# Reading an arginine-rimmed groove: designing a minibinder for a Bacillota isomerase

The surface in question is a greasy groove with a charged rim. Valines from the target's strands line its floor, loops close over one side, and several arginines stand along the other, with a tyrosine near the edge. A binder here has to fill the groove and answer the positive charge around it.

The target is N-(5'-phosphoribosyl)anthranilate isomerase from Bacillota, an enzyme of tryptophan biosynthesis; the sequence shown may be one domain of it. Every structure and every binding outcome below is computed, and none has been measured.

Target sequence: MIIKVCGLKEKEHALSAARAGADLIGFVFAGSPRRVTPEQAGSIIRELPGTVKKVGVFVDEDSGVVNDIISRCGLDMVQLHGRETPDYCGEIICPVIKAFRIRDAETLNQMIPYRDKVEMFLMDTYVQGTTGGTGKTFDWSLARRASDLGKVLLAGGLTHGNVRTAIELAKPYGVDVSSGVETGGVKDITKIEAFIAEARGNQDVRITG

Starting binder, 67 residues: MKKFTEDQYDLVDYFLDFGGFDELKKMAKKRGFTLEETYEFMKEIMKQEGVSDEDFEKLEEFRKTLQ

Co-folded model of the target and the binder:
């Protein structure tokens, strides 16, 4: 199970996520309370072990700007979370994660042109709002079908409380978490540890929240 | 049953994922929505999706920036 912890702004939080066993560490360059500058991200990345991949998250940014930030910060991958085209993905100088917001089977068709342009897909869902068996529940089989197209990271509202169930239902290549490991908008090391333990099936991690 | 366009869902998704108010306003205008229209359909979509109380508080913060 590949585990991505996203929206990191602080060196100690990023190091704690790496020590807890995160595979991918995400930094947001798009407009957000979680936004970092290239200088901030670079200073954190220099301190991270080579065992984690450093991912920059962008939304509809100029590819030249993205490529500049990749080089300046030492990013290993980028996540494109906007309307970036397959051709745009081909302009990026490192492996790409392309995010799609899952609504229905039409989303799967939209992914097809990206197969040879990206390393992974990220499927963004509203897990926290409509999960768990109402008549309005998202069809988790869509995430399974997406795995025929490539490596899929499941995202959207994941927490230590729901991630194991989401993995069992969707059977993804990996999972992504951001706000689900925060307290008061700040990364919470205990929640990061609990999330990673639940995603890998560990049950010995203490949870305070 | 879907009653909203892909452009409207994209704006809600950006708001929930990233929460950058200035960028959201730019995206809404580029797609031809007024900011008041954007607030209203985001509120309705968020009710339909069953998002958290914290997300609705953030939506109210966004509304306050519209004057």
């Amino acid at each position: 199970m590949i585990i991505k912890v996203c929206g990191l702004k602080e060196k100690e939080h990023a190091l704690s996520a790496a020590r807890a066993g995160a595979d991918l560490i995400g930094f947001v360059f798009a407009g957000s309370p979680r936004r970092v500058t290239p200088e901030q991200a670079g200073s954190i990345i220099r301190e991270l072990p080579g065992t984690v991949k450093k991912v920059g998250v962008f939304v509809d940014e100029d590819s030249g700007v993205v490529n500049d930030i990749i080089s300046r910060c030492g990013l290993d991958m980028v996540q494109l979370h906007g309307r970036e085209t397959p051709d745009y993905c081909g302009e990026i100088i490192c492996p790409v994660i392309k995010a799609f917001r899952i609504r229905d089977a039409e989303t799967l068709n939209q992914m097809i042109p990206y197969r040879d342009k990206v390393e992974m897909f990220l499927m963004d869902t509203y897990v926290q709002g409509t999960t768990g068996g109402t008549g309005k529940t998202f069809d988790w089989s869509l995430a399974r079908r997406a795995s025929d197209l490539g490596k899929v990271l499941l995202a959207g509202g994941l927490t230590h409380g729901n991630v194991r169930t989401a993995i069992e239902l969707a059977k993804p290549y990996g999972v992504d978490v951001s706000s689900g490991v925060e307290t008061g908008g700040v990364k919470d090391i205990t929640k990061i540890e609990a999330f990673i333990a639940e995603a890998r099936g560990n049950q010995d991690v203490r949870i305070t929240g | 049953m879907k009653k909203f366009t892909e452009d409207q869902y994209d704006l809600v998704d950006y708001f929930l994922d990233f929460g950058g108010f200035d960028e959201l306003k730019k995206m809404a205008k580029k797609r031809g929505f007024t900011l008041e229209e954007t607030y209203e359909f985001m509120k309705e979509i968020m009710k339909q999706e069953g998002v958290s109380d914290e997300d609705f508080e953030k939506l109210e913060e966004f509304r306050k920036t519209l004057q």

Helix 1 of the binder does most of the work. Its F18 sits among the target's V28, V57 and V59, while D7, D10 and D13 face the target's arginines R83, R101 and R103. Each design below mutates the parent sequence, meaning the best design so far. Mutations are carried forward only when predicted binding improves; otherwise the parent stays as it was.

## 1. F18L

Q: What happens when F18, near the end of helix 1, becomes leucine?

A: Predicted binding is weaker. In the parent, F18 lies against the target's V28, S32, V57, V59 and H81, and its backbone hydrogen-bonds to S32. The model gives no reliable placement for L18, so its contacts can't be read. Leucine is greasy too, but it is smaller and has no ring, which probably fills the groove less well.

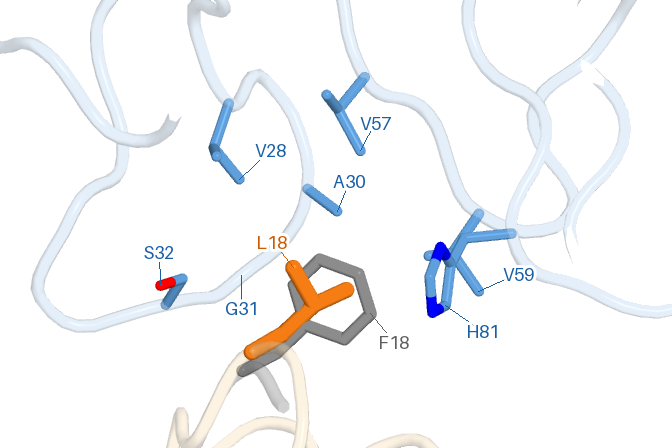
F18L, with the old side chain in gray, the new one in orange and the target's V28, V57, V59 and H81 among the residues in blue. These views use one predicted model apiece and draw its polar contacts as dashes; only those that persist from model to model count as bonds in the text.

## 2. Y14I

Q: Y14 sits one helical turn before F18. How does isoleucine do in its place?

A: This design also comes out with weaker predicted binding. Y14 hydrogen-bonds to the backbone of the target's G31 and rests on V59. I14 keeps the V59 contact but loses the hydrogen bond, since its side chain has no polar group. That loss is the likely reason.

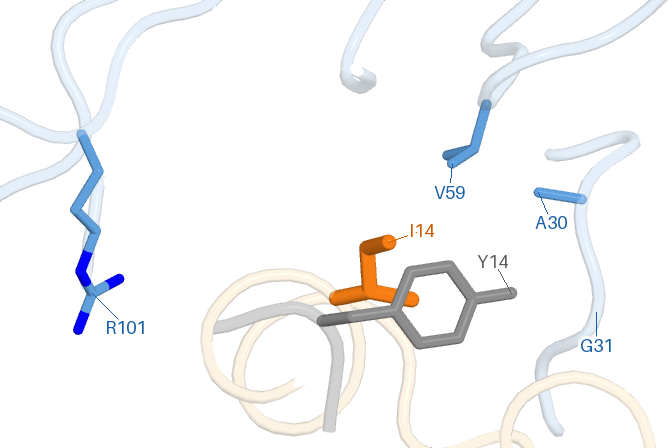
Y14I beside the target's G31 and V59.

## 3. D13E + Y14E + F18R + D55E

Q: Three of these mutations fall on helix 1 and one, D55E, on helix 4. What do they do together?

A: They bring a large predicted loss. In the parent, D13 forms salt bridges with the target's R101 and R103 and a hydrogen bond with Y126, Y14 and F18 hold the groove, and D55 has no steady contact. None of the new side chains is placed reliably. Putting charge at both 14 and 18, where the surroundings are largely greasy, may be the trouble, but the four can't be separated.

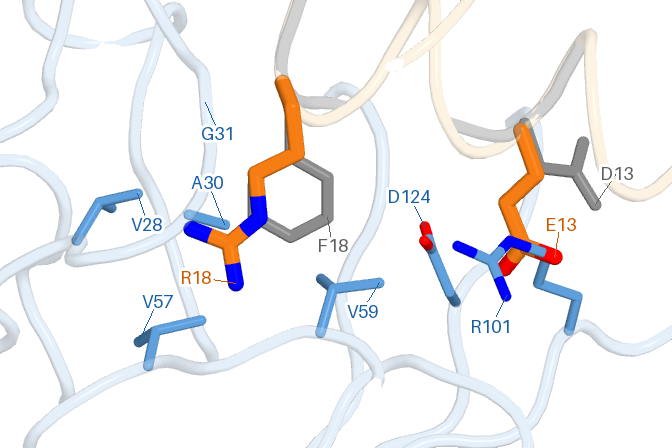
F18R and D13E laid onto the earlier design's pose, near the target's V28, V57, V59, R101 and D124.

## 4. F18I

Q: Does isoleucine, branched close to the backbone, suit position 18?

A: Predicted binding is much weaker. The parent's F18 touches three target valines as well as S32 and H81, whereas I18 has no dependable modelled position. As with leucine, the ring is gone and the side chain is smaller, so a poorly filled groove is a reasonable inference. Why isoleucine fares worse than leucine, the contacts don't say.

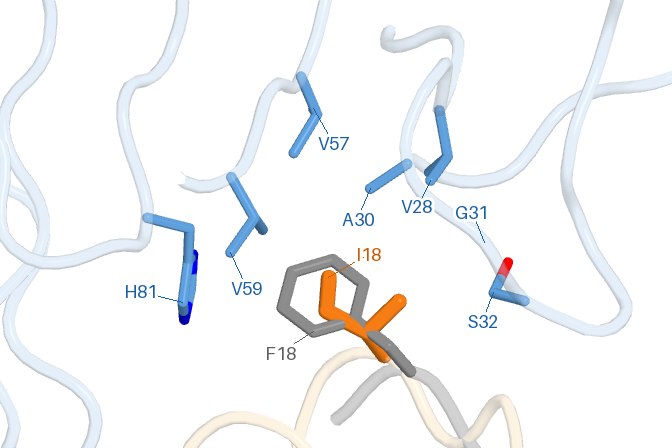
F18I facing the target's V28, V57, V59 and H81.

## 5. F18W

Q: If the ring at position 18 is kept but enlarged, as in tryptophan, what follows?

A: A predicted loss follows, though not one of the largest. W18 is aromatic, yet the model can't settle where it goes, so the fate of F18's contacts with the valines, S32 and H81 is unknown. Tryptophan is bulkier than phenylalanine, and the groove may simply lack the room.

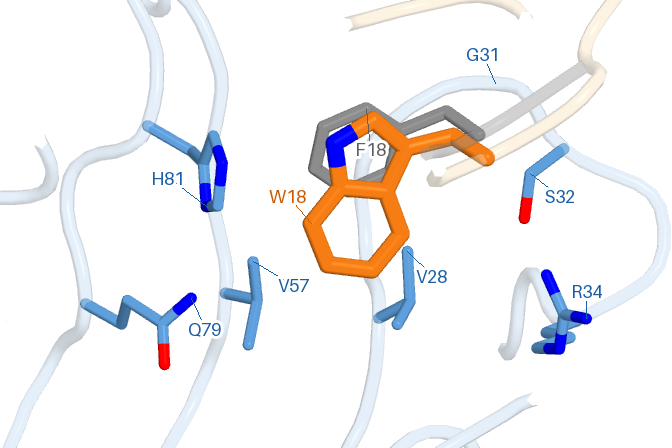
F18W near the target's V28, V57, Q79 and H81.

## 6. K2V + D7N + F18R + E49D

Q: This design changes the N-terminal loop (K2V), helix 1 (D7N and F18R) and helix 3 (E49D). How does the set fare?

A: Predicted binding is much weaker. The parent's D7 makes a salt bridge with the target's R83, F18 fills the groove, E49 rests on Y126, and K2 touches nothing steadily. No new side chain has a trustworthy position. D7N removes a negative charge that faced an arginine, and F18R puts a positive one among valines; either could contribute, and the design can't say how much.

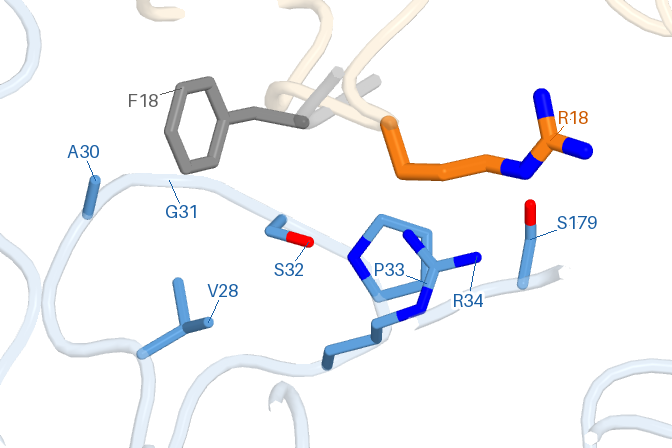
F18R laid onto the earlier design's pose, near the target's V28, A30, S32 and R34.

## 7. Y9L

Q: Y9 lies on helix 1, toward the arginine rim. Does leucine serve there?

A: Predicted binding is essentially unchanged, so the parent stays. Y9 rests on the target's R103, and L9 does the same while its backbone gains a hydrogen bond to R103. Elsewhere, E49 loses its contact with Y126. The contact at this position seems to need bulk more than a ring or a hydroxyl.

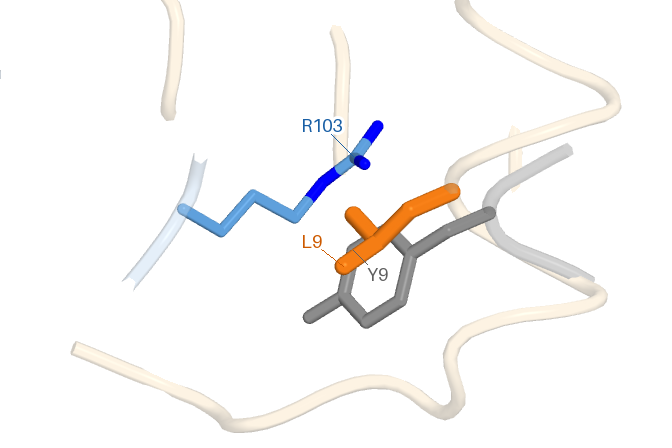
Y9L against the target's R103.

## 8. D17Y

Q: What does tyrosine do in place of D17, just before F18 on helix 1?

A: Predicted binding is stronger, and D17Y joins the parent sequence. D17 had a hydrogen bond to the target's H81 and a salt bridge with R101, but it also sat close to D124, another negative charge. Y17 instead hydrogen-bonds to Q79 and D176 and lies against H81. Nearby, D10 gains a salt bridge with R101 and F18 reaches A30. Removing the repulsion with D124 probably helps.

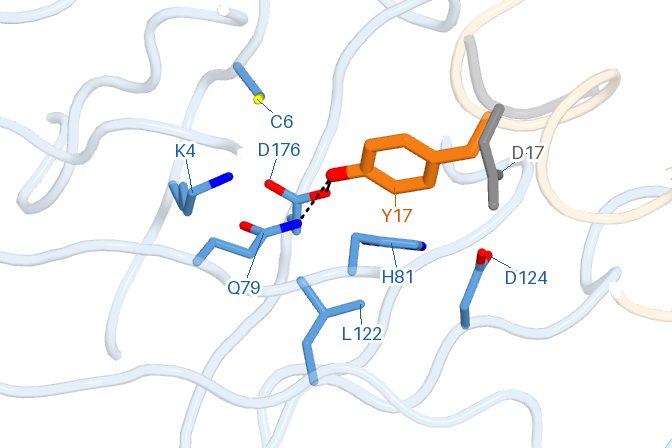
D17Y among the target's Q79, H81, D124 and D176.

## 9. D7E + Y9L + Y17D + G20E

Q: Y17D restores the original aspartate, alongside D7E and Y9L on helix 1 and G20E in the loop after it. Where does that lead?

A: To a large predicted loss. E7 keeps the salt bridge with the target's R83, L9 still rests on R103, and E20 gains contact with G31 and S32. D17, however, gives up the hydrogen bonds to Q79 and D176 and returns to the neighborhood of D124. Contacts from D10 to R101, Y14 to V59 and F18 to A30 also go. The return of like charge at 17 is a plausible part of the cause, but the mutations came together.

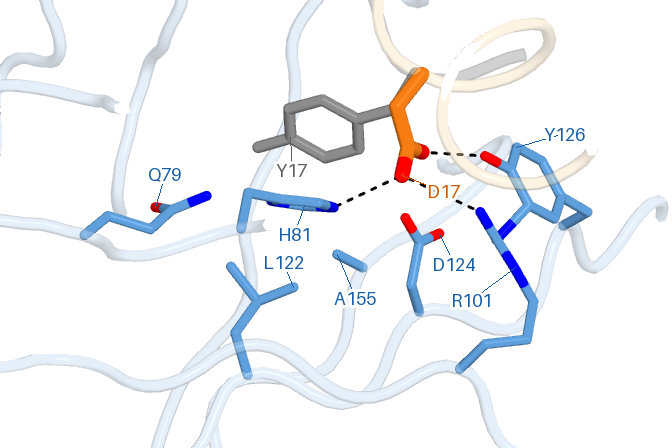
Y17D near the target's Q79, H81, R101 and D124.

## 10. G19E

Q: G19 sits in the loop after helix 1 and only grazes the target's P33. What if it carries a glutamate?

A: The result is a predicted gain, and G19E is carried forward. E19 rests on P33 and forms a salt bridge with the target's R34. A negative side chain beside an unanswered arginine is the likely benefit.

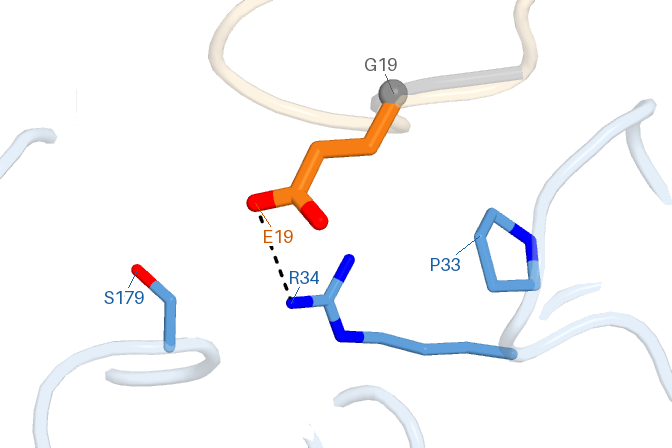
G19E beside the target's P33 and R34.

## 11. E49D

Q: Shortening the acid at position 49, on helix 3, keeps its charge. Does the length matter?

A: No clear change in predicted binding appears, and E49 stays for now. E49 forms a salt bridge with the target's R101 and touches Y126. D49 pairs with R103 instead and keeps the Y126 contact. One arginine is swapped for another, which fits the flat result.

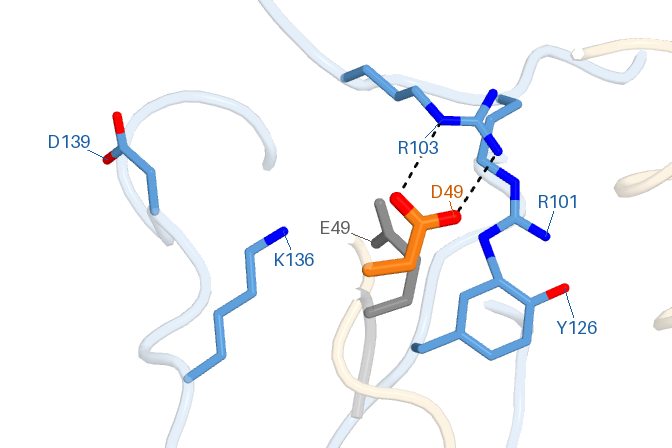
E49D between the target's R101, R103 and Y126.

## 12. E6R + E49D + D55Y + L66F

Q: E49D returns, now with E6R on helix 1 and D55Y and L66F on helix 4. What does the combination do?

A: Predicted binding is stronger, and all four mutations enter the parent sequence. E6 loses its salt bridge with the target's R103; R6 lies against R83 despite the matching charge. D49 now bridges both R101 and R103, and Y55 rests on Y126. F66 touches nothing steadily. The backbones of L16, Y17 and S52 gain hydrogen bonds to Y126. E49D alone made no clear difference, so the gain may come from its partners or from the combination, and which one matters stays open.

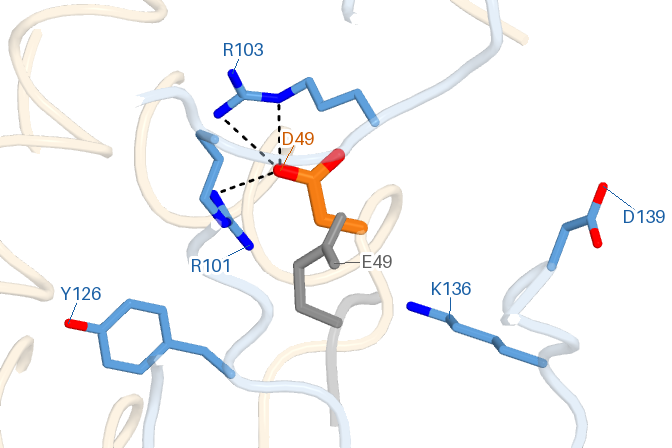
E49D, as part of the four-mutation design, near the target's R101, R103 and Y126.

## 13. L16F

Q: L16, on helix 1, rests on the target's Y126. Would a larger, aromatic side chain do as well?

A: Predicted binding is much weaker. F16 still lies against Y126, but the backbone hydrogen bond from position 16 to that residue is gone. Y17 loses its own backbone hydrogen bond to Y126 and its contact with C6, and D49 no longer rests on R103. The extra bulk probably disturbs the fit around it.

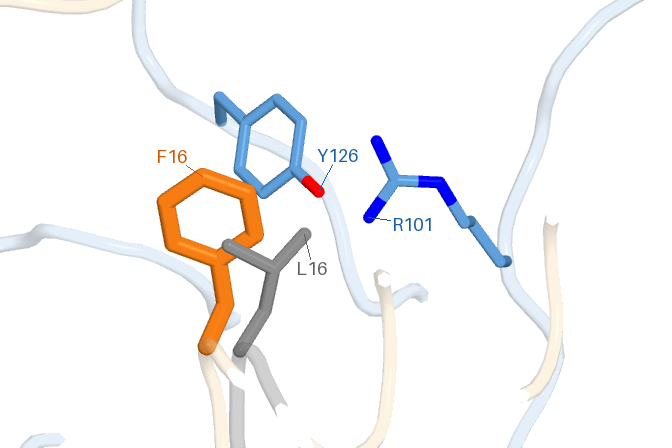
L16F against the target's R101 and Y126.

## 14. V12E

Q: V12, on helix 1, just grazes the target's R101 and R103. What does a glutamate do there?

A: The predicted loss is large, even though E12 forms salt bridges with both arginines. Y17 loses its contact with C6 and its backbone hydrogen bond to Y126, and F18 loses A30. Those losses may outweigh the new pairs, but the contacts alone don't fully explain so large a drop.

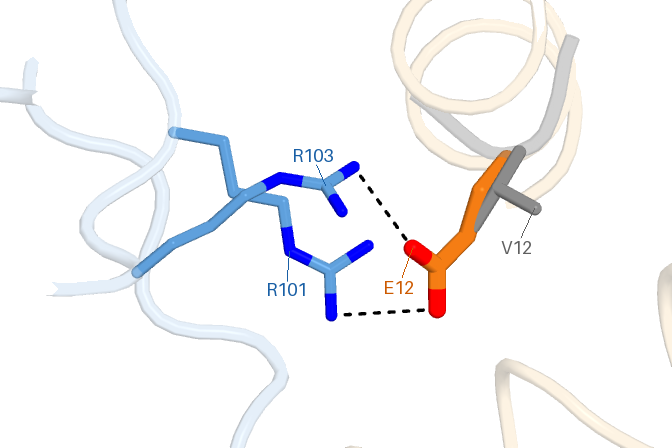
V12E facing the target's R101 and R103.

## 15. I45A

Q: How much does I45, on helix 3, contribute? Alanine trims it back.

A: Predicted binding holds about level. I45 makes only slight contact with the target's R103, and A45 makes none that lasts. Little was there to lose, and the parent keeps I45.

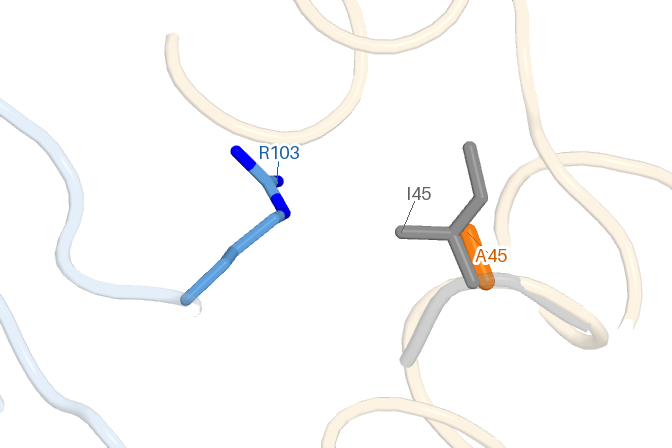
I45A near the target's R103.

## 16. D13Q + Y17L + I45L + K47Q

Q: Two mutations on helix 1 (D13Q and Y17L) meet two on helix 3 (I45L and K47Q). What is the outcome?

A: Much weaker predicted binding. D13 had salt bridges with the target's R101 and R103; Y17 had hydrogen bonds to Q79 and D176. K47 bonds to K136 through its backbone, and I45 adds little. None of the replacements is placed reliably. Glutamine has no charge and leucine no polar group, so the first two mutations are the likelier culprits, though nothing here isolates them.

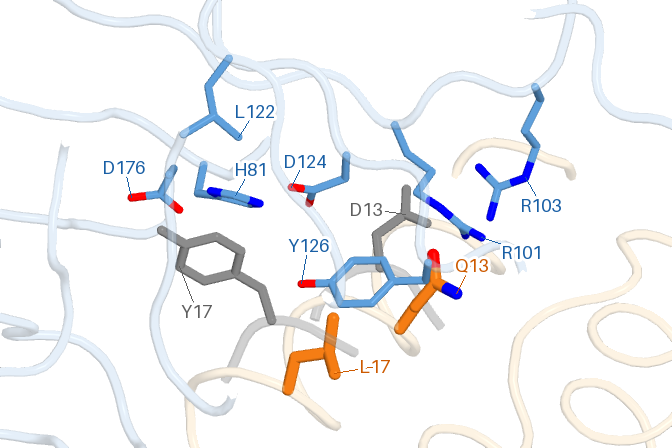
Y17L and D13Q laid onto the earlier design's pose, near the target's H81, R101, R103 and D176.

## 17. D10V

Q: D10, on helix 1, faces the target's R83. Can a greasy valine take over?

A: Predicted binding is weaker. V10 still touches R83 but can't form the salt bridge D10 made. E19 also loses P33 and D49 its salt bridge with R103, while L16 gains contact with R101. The missing negative charge is the likely main cost.

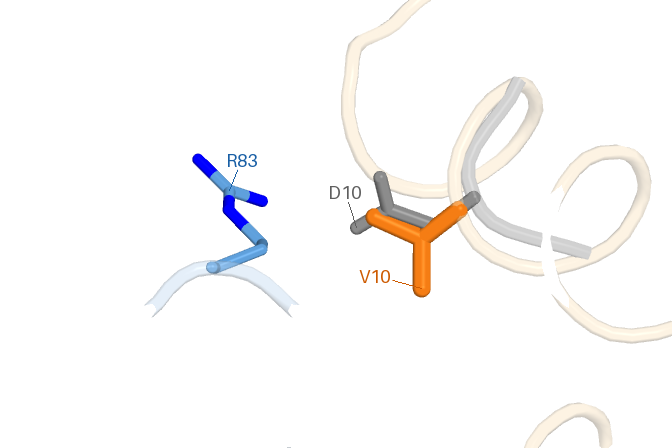
D10V beside the target's R83.

## The final design

The best design is the parent left standing after D10V: the starting sequence plus E6R, D17Y, G19E, E49D, D55Y and L66F. Its predicted binding is far stronger than the start's, and its interface is modelled with confidence.

Final binder: MKKFTRDQYDLVDYFLYFEGFDELKKMAKKRGFTLEETYEFMKEIMKQDGVSDEYFEKLEEFRKTFQ

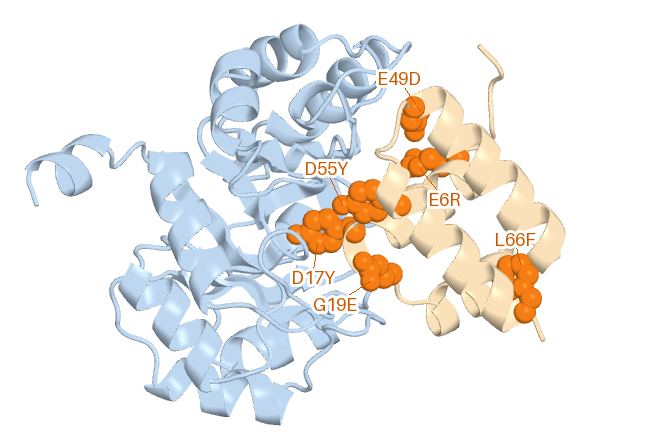
The whole final complex, with the target in pale blue, the binder in pale orange and the side chains that differ from the start as orange spheres.

## What this target wants from a binder

The groove comes first. At 18, the predictions favor phenylalanine: leucine, isoleucine and tryptophan all lose, and arginine appears only in designs that lose heavily. At 14, they favor tyrosine, which reaches the backbone of the target's G31 as well as V59. At 17, tyrosine beats aspartate, which sits too near the target's D124; leucine there was tried only in a losing combination. At 16, leucine is favored over phenylalanine.

The rim wants negative charge, but in the right places. D10 answers the target's R83, and E19 answers R34. D7 and D13 make similar salt bridges, though their replacements were never tested alone. V12E is the caution: new salt bridges don't guarantee a predicted gain if neighboring contacts give way.

Some positions are forgiving. Leucine at 9, alanine at 45 and either acid at 49 leave the prediction about level when changed alone. E6R, D55Y and L66F arrived together with E49D, so their separate worth is unknown. What the predictions favor avoiding is charge in the groove, an acid beside D124, and extra bulk at positions 16 and 18.